# Minibinder replacements against the ribonuclease VapC

The target was the ribonuclease VapC from a Trueperaceae bacterium, and the sequence used may represent one domain of the protein. The binder was a 70-residue minibinder. All structures and binding outcomes described here were computed, not measured.

Target sequence: MNAVVDTNVLIDYLQGRDEAARELERYRVVEVSAVSAAELWAGATTEKRENVVESLLATCVVVPVDDVVAREAGWLRRTRRVRLPDAIVWATARVRGYLLVTRDEGFPADAPEVRHPYRLEP

Starting binder sequence: MTEEERERLREERHRRRRPEVMRKAQRQFDAAYQAAGGKLSFIEKFSMRFAIAYEVFKESKAEIRREEEQ

Predicted starting complex, target first:
């Protein structure tokens, strides 16, 4: 099965969290919104980090924000009161017909496509 | 030319070559993935991509340094 994975789970993986590694192993294809890719690149402040991000994203499928995704994101932002970046990531999962995998509790728990795979210990 | 200017030019050359370096790394990954039977987990694919890219970038930097010595 495939999933759209949010930035926070990808960052957990890059930081060595076993929970994130186990989650990513569930999927044949890991898809990533272009918004999430941009967030990863924004954090890549060294050549080593750039190489890590580039290799990670090459292993994923980066999904662009096209007209279909943008229209759905606008609807979700308007009707579900999520921040625009979250609305775009959520819309991407809905348009692709895949789970959205995220630690962010700001997504509605009653959305069948939103999966909260783990919680990080304090 | 100052050392700071020389370093900046080296970084510009490296940056301009990055798309080609990544295409070479992708070709090497594709070959290795097929040799592994196309049965690698997400983690294994990521690790392999990173290792390959590291070596290809390292060789690209070495090539730039050799060209400066001519």
């Amino acid at each position: 099965m495939n999933a759209v994975v949010d930035t926070n789970v990808l960052i957990d993986y890059l930081q060595g969290r076993d929970e994130a590694a186990r989650e990513l192993e569930r999927y044949r294809v890991v898809e990533v919104s272009a918004v999430s890719a941009a967030e990863l690149w924004a954090g890549a402040t060294t050549e080593k980090r750039e190489n890590v991000v580039e290799s990670l994203l090459a292993t994923c499928v980066v999904v662009p924000v096209d007209d279909v995704v943008a229209r759905e994101a606008g609807w979700l932002r308007r009707t579900r009161r999520v921040r625009l970046p979250d609305a775009i990531v959520w819309a991407t999962a809905r348009v692709r017909g895949y789970l959205l995998v995220t630690r962010d509790e700001g997504f509605p728990a009653d959305a069948p496509e939103v999966r909260h795979p783990y919680r990080l210990e304090p | 030319m100052t050392e700071e200017e020389r370093e900046r030019l080296r970084e510009e050359r490296h940056r301009r070559r990055r798309p080609e370096v990544m295409r070479k790394a992708q070709r090497q990954f594709d070959a290795a993935y097929q040799a592994a039977g196309g049965k690698l987990s997400f983690i294994e694919k990521f690790s392999m991509r990173f290792a390959i890219a590291y070596e290809v970038f390292k060789e690209s930097k070495a090539e730039i340094r050799r060209e400066e010595e001519q």

The site on the target was mostly helical. At one end lay a largely nonpolar patch formed by Y13, L14, L24, V30, L56, T59 and C60, with E25 at its edge. From there the site ran along a helix bearing the polar residues S55, E54, N51 and E47. The starting binder laid its second helix across this surface, while its first helix reached the polar stretch.

## A to L at position 53

Modeling suggested that the binder gained affinity upon replacement of A with L at position 53, in its second helix. The alanine had only grazed target S55, whereas leucine packed against target N51 and E54. Nearby, binder F57 shifted from target N51 to E47, and the backbone of binder F42 gained a hydrogen bond to target E25. Leucine probably filled space that a methyl group could not reach. This mutant became the best design so far.

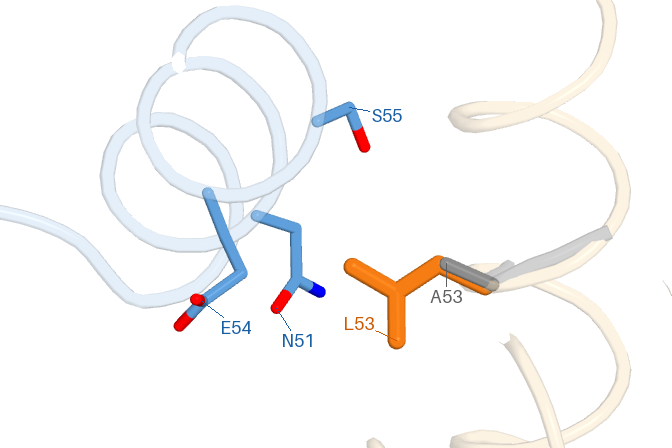
A to L at position 53, with the old side chain in gray, the new one in orange and target N51, E54 and S55 in blue. Here and below, any dashes link polar atoms that lie close in one sampled model; the discussion ignores those that don't recur across predictions.

## M to Q at position 22

The binder bearing M to Q at position 22 was predicted to stick to the target about as well as the best design so far. Methionine, in the first helix, had rested against target E54. Glutamine kept that packing and added a hydrogen bond to the same residue, perhaps earning only enough to pay for displacing water. Methionine stayed.

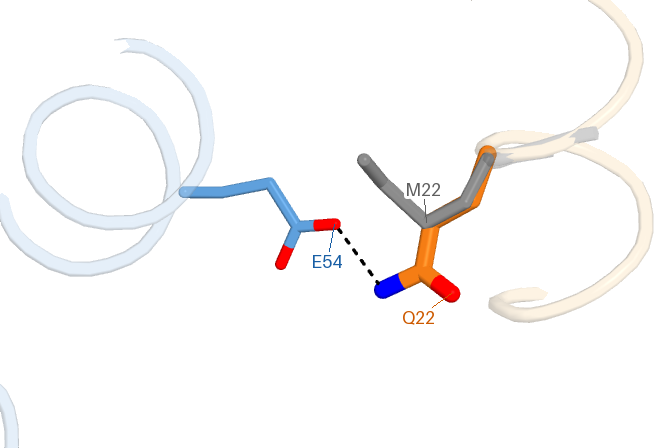
M to Q at position 22, beside target E54.

## F to Y at position 42

In the mutant with F to Y at position 42, the predicted interaction was greatly weakened. Phenylalanine, at the start of the second helix, had nestled among target Y13, L24, V30, L56, T59 and C60, with its backbone bonded to E25. With tyrosine, the binder could not be placed reliably on the target. The hydroxyl may have been too bulky or too polar for this pocket, and phenylalanine was kept.

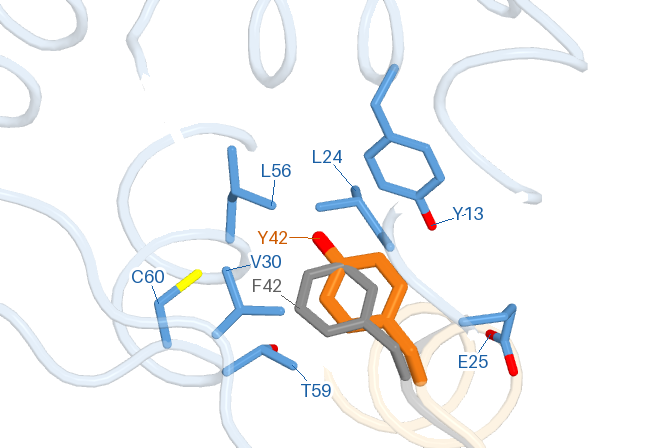
F to Y at position 42, laid onto the earlier design's pose, with target Y13, L24, E25, V30, L56, T59 and C60.

## I to L at position 43

With I to L at position 43, computed affinity roughly matched that of the best design so far. Isoleucine had packed against target Y13 and E25. Leucine lost this packing but preserved the backbone hydrogen bond to E25, suggesting that the exact side-chain fit mattered little here. The replacement was not adopted.

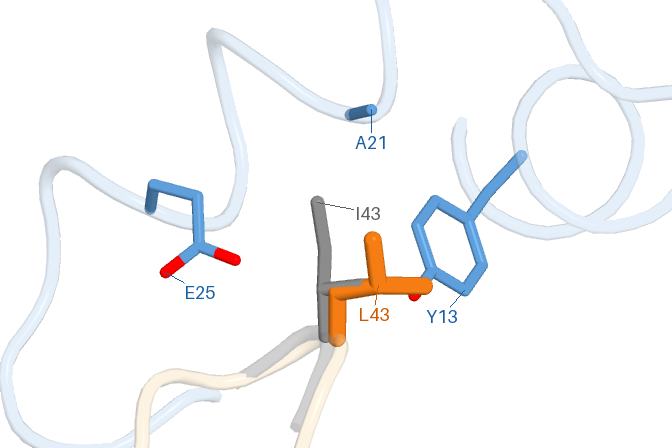
I to L at position 43, near target Y13, A21 and E25.

## R to G at position 18

The modeled complex suggested that R to G at position 18 loosened binding. From the first helix, arginine had formed a hydrogen bond with target N51 and a salt bridge with target E54. Glycine made no lasting contact. Removing a positive charge beside an acidic residue was a likely cause, although glycine also tends to destabilize helices. Arginine was retained.

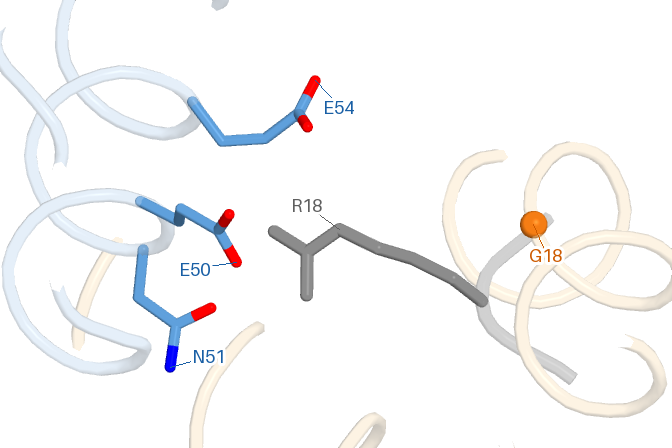
R to G at position 18, facing target E50, N51 and E54.

## R to K at position 18

Modeling indicated that the binder retained its affinity with R to K at position 18. Lysine only brushed target E54, reproducing neither the salt bridge nor the hydrogen bond to N51. Set beside the glycine mutant, this suggested that a long, positive, helix-compatible side chain mattered more than arginine's precise bonds. The design kept arginine.

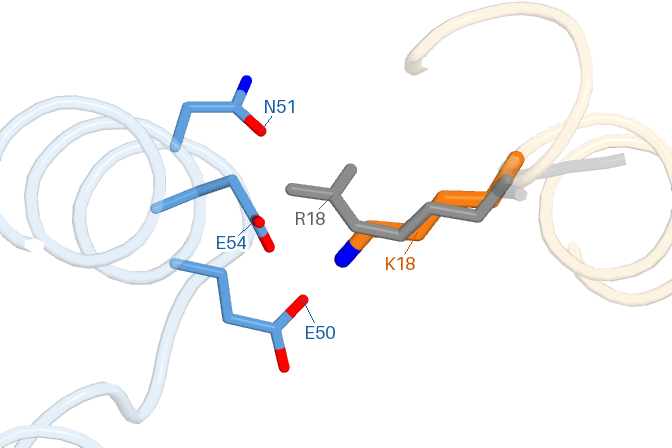
R to K at position 18, facing target E50, N51 and E54.

## F to Y at position 46

The binder carrying F to Y at position 46 was expected to hold the target about as well as the best design so far. Phenylalanine, one turn along from binder F42, had lain against target Y13, S55 and L56. Tyrosine kept these partners and reached L14, while binder I43 picked up target A21. There was apparently room for a hydroxyl here, but no clear benefit, so phenylalanine remained.

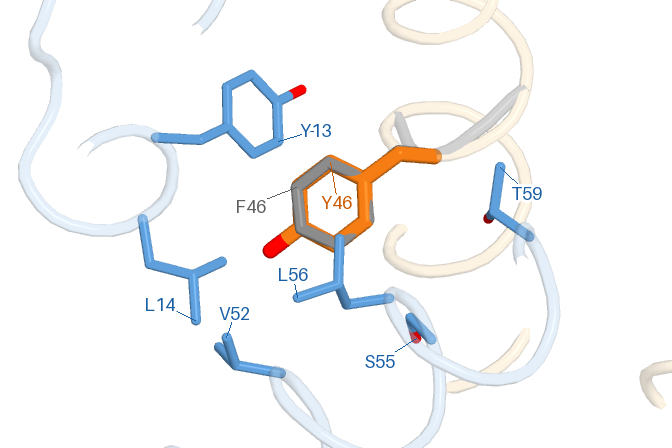
F to Y at position 46, among target Y13, L14, V52, S55, L56 and T59.

## R to A at position 49

In the mutant with A in place of R at position 49, the modeled interaction was much weaker. This second-helix arginine had packed against target A58 and T59, whereas alanine touched only S55. Binder R18 also lost its hydrogen bond to target N51, and binder F57 its contact with target E47. Arginine had formed no salt bridge, so its value probably lay in a long side chain lying across the target helix. It was kept.

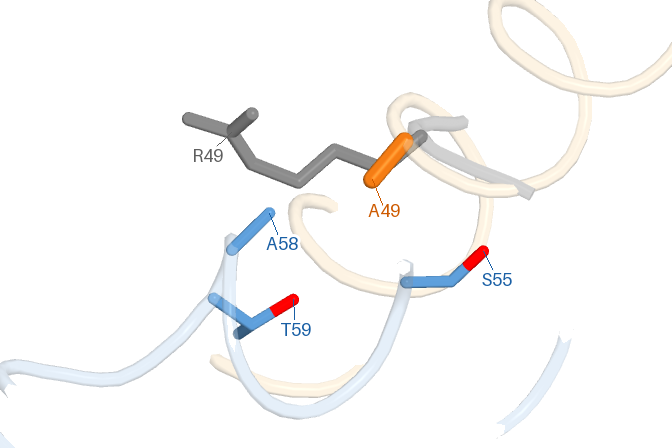
R to A at position 49, opposite target S55, A58 and T59.

## F to L at position 46

For F to L at position 46, predicted affinity decreased relative to the best design so far. Leucine still met target Y13 and L56 but traded S55 for T59. Binder F42 lost its packing on target Y13 and L56, and its backbone bonded to the backbone of target Y27 and R28 instead of to E25. Binder I43 gained target L24. Since tyrosine had been tolerated, an aromatic ring at position 46 seemed to help seat this end of the helix. The mutant was set aside.

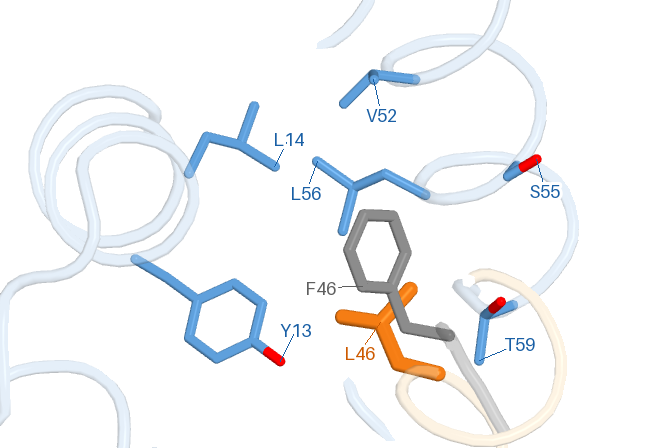
F to L at position 46, among target Y13, L14, V52, S55, L56 and T59.

## K to T at position 45

The modeled complex suggested that K to T at position 45 left binding essentially unchanged. Lysine, in the second helix, had made only glancing contact with target R28 and T59. Threonine packed against T59 to no evident advantage, as might be expected at the rim of an interface. Lysine stayed.

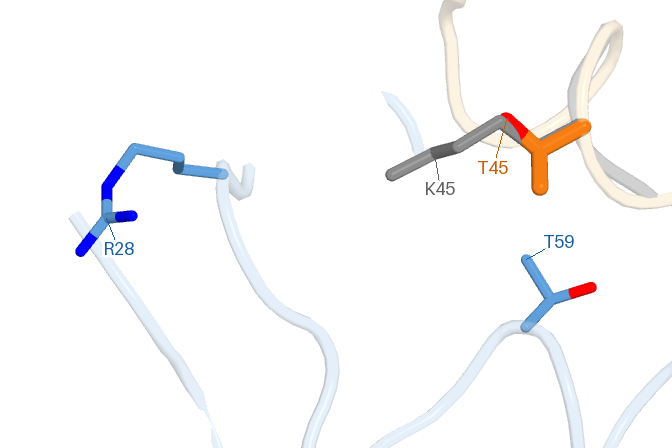
K to T at position 45, near target R28 and T59.

## L to G at position 53

According to the modeling, the binder lost affinity upon replacement of L with G at position 53. Leucine's packing on target N51 and E54 disappeared, and binder F57 moved from target E47 back to N51, where it had sat when position 53 was alanine. This supported a space-filling role for leucine, though glycine may also have weakened the helix. Leucine was retained.

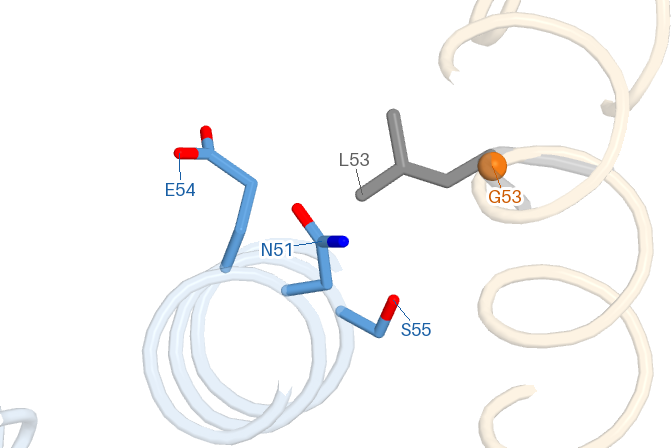
L to G at position 53, opposite target N51, E54 and S55.

## F to L at position 42

The binder bearing F to L at position 42 was predicted to stick far less well than the best design so far. Phenylalanine had filled the pocket lined by target Y13, L24, V30, L56, T59 and C60, but the leucine mutant found no dependable binding arrangement. Together with the tyrosine result, this implied that the pocket selected for size and shape as well as nonpolar character. Phenylalanine remained.

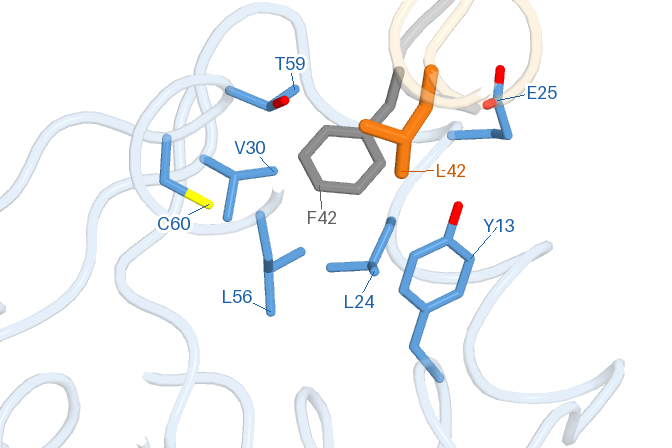
F to L at position 42, superimposed on the earlier design's pose, with target Y13, L24, E25, V30, L56, T59 and C60.

## R to S at position 49

In the mutant with R to S at position 49, the computed interaction was sharply weakened. Like alanine, serine touched target S55 and gave up A58 and T59. Binder R18 and F42 lost their hydrogen bonds to target N51 and E25, respectively, and binder I43 came off target Y13. Both short side chains thus disturbed distant contacts, suggesting that arginine steadied the whole interface. It again stayed.

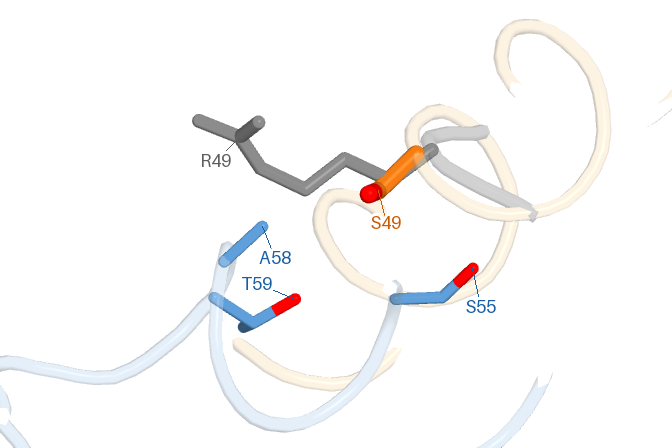
R to S at position 49, opposite target S55, A58 and T59.

## L to M at position 53

With L to M at position 53, predicted affinity fell below that of the best design so far. Methionine packed against target N51 and E54 just as leucine had, so the contacts did not explain the loss. Its more flexible chain may have been costlier to hold in place. Leucine was kept.

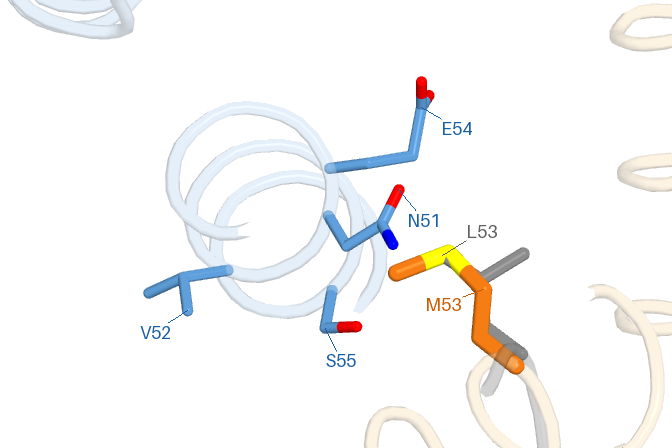
L to M at position 53, beside target N51, V52, E54 and S55.

## Y to E at position 54

The modeled complex suggested that Y to E at position 54 of the binder tightened binding. Tyrosine, in the second helix, had made no persistent contact, whereas glutamate formed a hydrogen bond with target N51. Binder F50 gained packing on target K48 and binder I43 on target A21, while binder F42 lost target Y13. A carboxylate suits the amide of asparagine, and the positive charge of nearby target K48 may also have helped. This mutant became the best design so far.

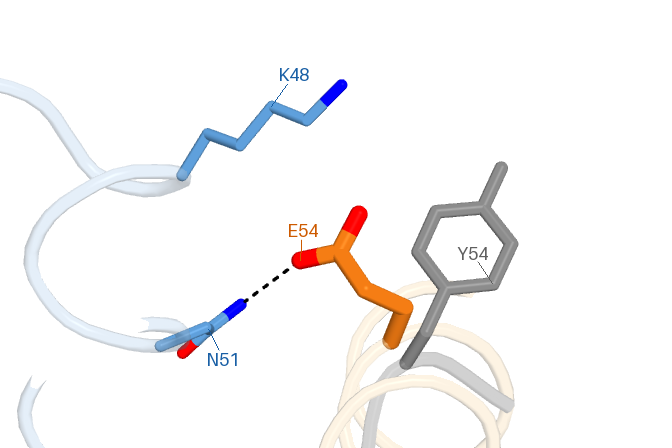
Y to E at binder position 54, near target K48 and N51.

## F to L at position 57

Modeling suggested that affinity was maintained with F to L at position 57. Phenylalanine, farther along the second helix, had packed on target E47, while leucine only skimmed E47 and N51. A ring against this polar end of the site probably contributed little. The replacement was not carried forward.

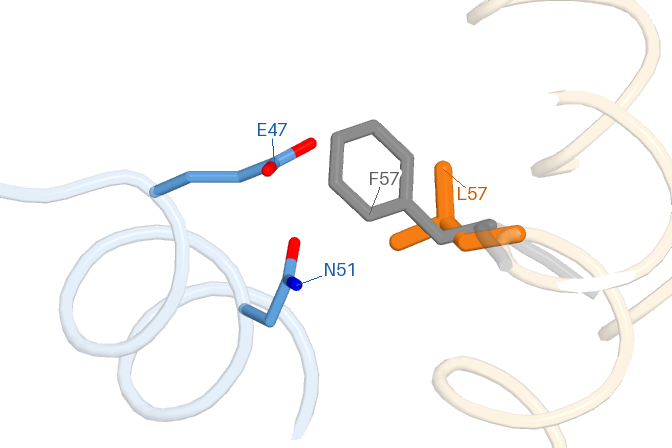
F to L at position 57, near target E47 and N51.

## R to A at position 8

The binder with R to A at position 8 was expected to bind about as well as the best design so far. Neither side chain engaged the target from this early part of the first helix, which likely explained the indifference. Arginine was left in place.

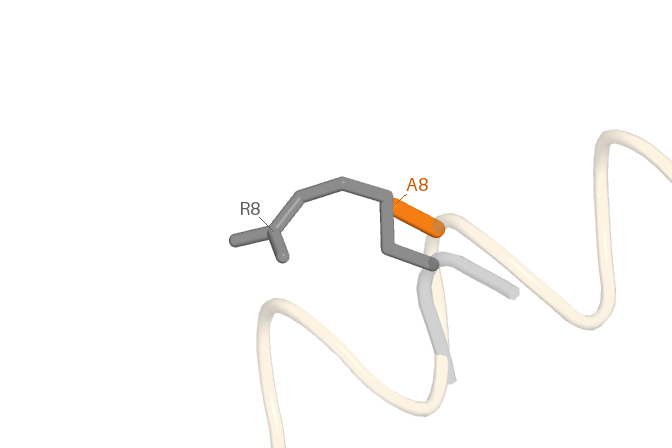
R to A at position 8, with no target residue close enough to be drawn.

## F to L at position 42, with binder E54 present

When F to L at position 42 was made in the design carrying glutamate at position 54, the predicted interaction was weakened. This time the binder could be placed on the target. Leucine reached target V30 and T59 but missed L24, L56 and C60, all of which phenylalanine had touched. The drop was less severe than before, but leucine again appeared to underfill the pocket, and phenylalanine was retained.

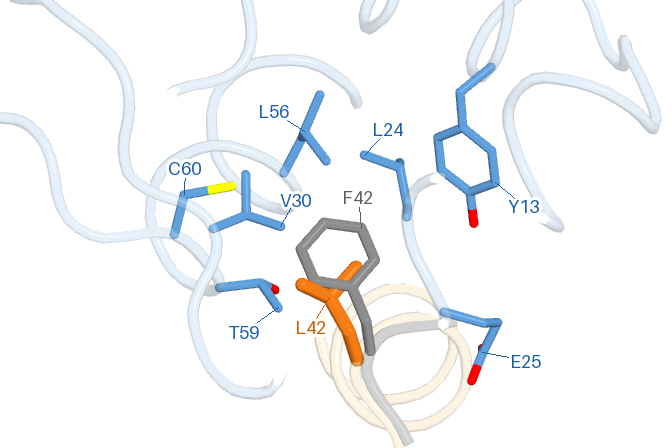
F to L at position 42, with target Y13, L24, E25, V30, L56, T59 and C60.

## M to L at position 22

For M to L at position 22, computed affinity increased relative to the best design so far. Both side chains packed against target E54, so the contacts alone did not account for the gain. Leucine is less flexible than methionine or glutamine and may have fitted against the glutamate's carbon chain at lower cost. The replacement was adopted.

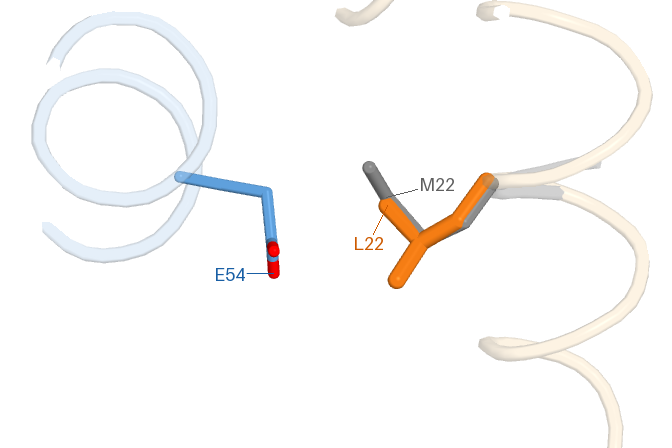
M to L at position 22, beside target E54.

## The resulting design

The best design overall combined A to L at position 53, Y to E at position 54 and M to L at position 22. It was predicted to bind far better than the starting design, and its interface was modeled with confidence.

Final binder sequence: MTEEERERLREERHRRRRPEVLRKAQRQFDAAYQAAGGKLSFIEKFSMRFAILEEVFKESKAEIRREEEQ

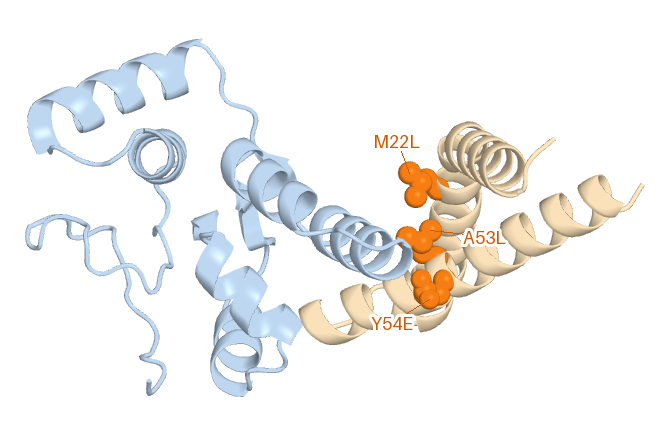
The final complex, with the target in pale blue, the binder in pale orange and the side chains that differ from the start as orange spheres.

## What the predictions favor against VapC

At the nonpolar end, the predictions favored phenylalanine at binder position 42, in the pocket of target Y13, L24, V30, L56, T59 and C60. They also favored an aromatic ring, F or Y, at position 46 and the long arginine at position 49, lying over target A58 and T59.

Along the polar stretch, they favored leucines at binder positions 22 and 53 against target E54, with the latter also covering target N51. Glutamate at binder position 54 supplied a hydrogen bond to N51, and either R or K served at position 18. Binder F50 packed on target K48, N51 and V52, and binder K61 paired with target E47, but neither was varied. Positions 8, 43, 45 and 57 each tolerated the one replacement tried.

The choices to avoid, by these predictions, were Y or L at position 42, L at 46, short side chains at 49, G at 18, and G, A or M at 53. An extra contact did not by itself predict tighter binding, and side-chain shape appeared to matter even where the partners stayed the same.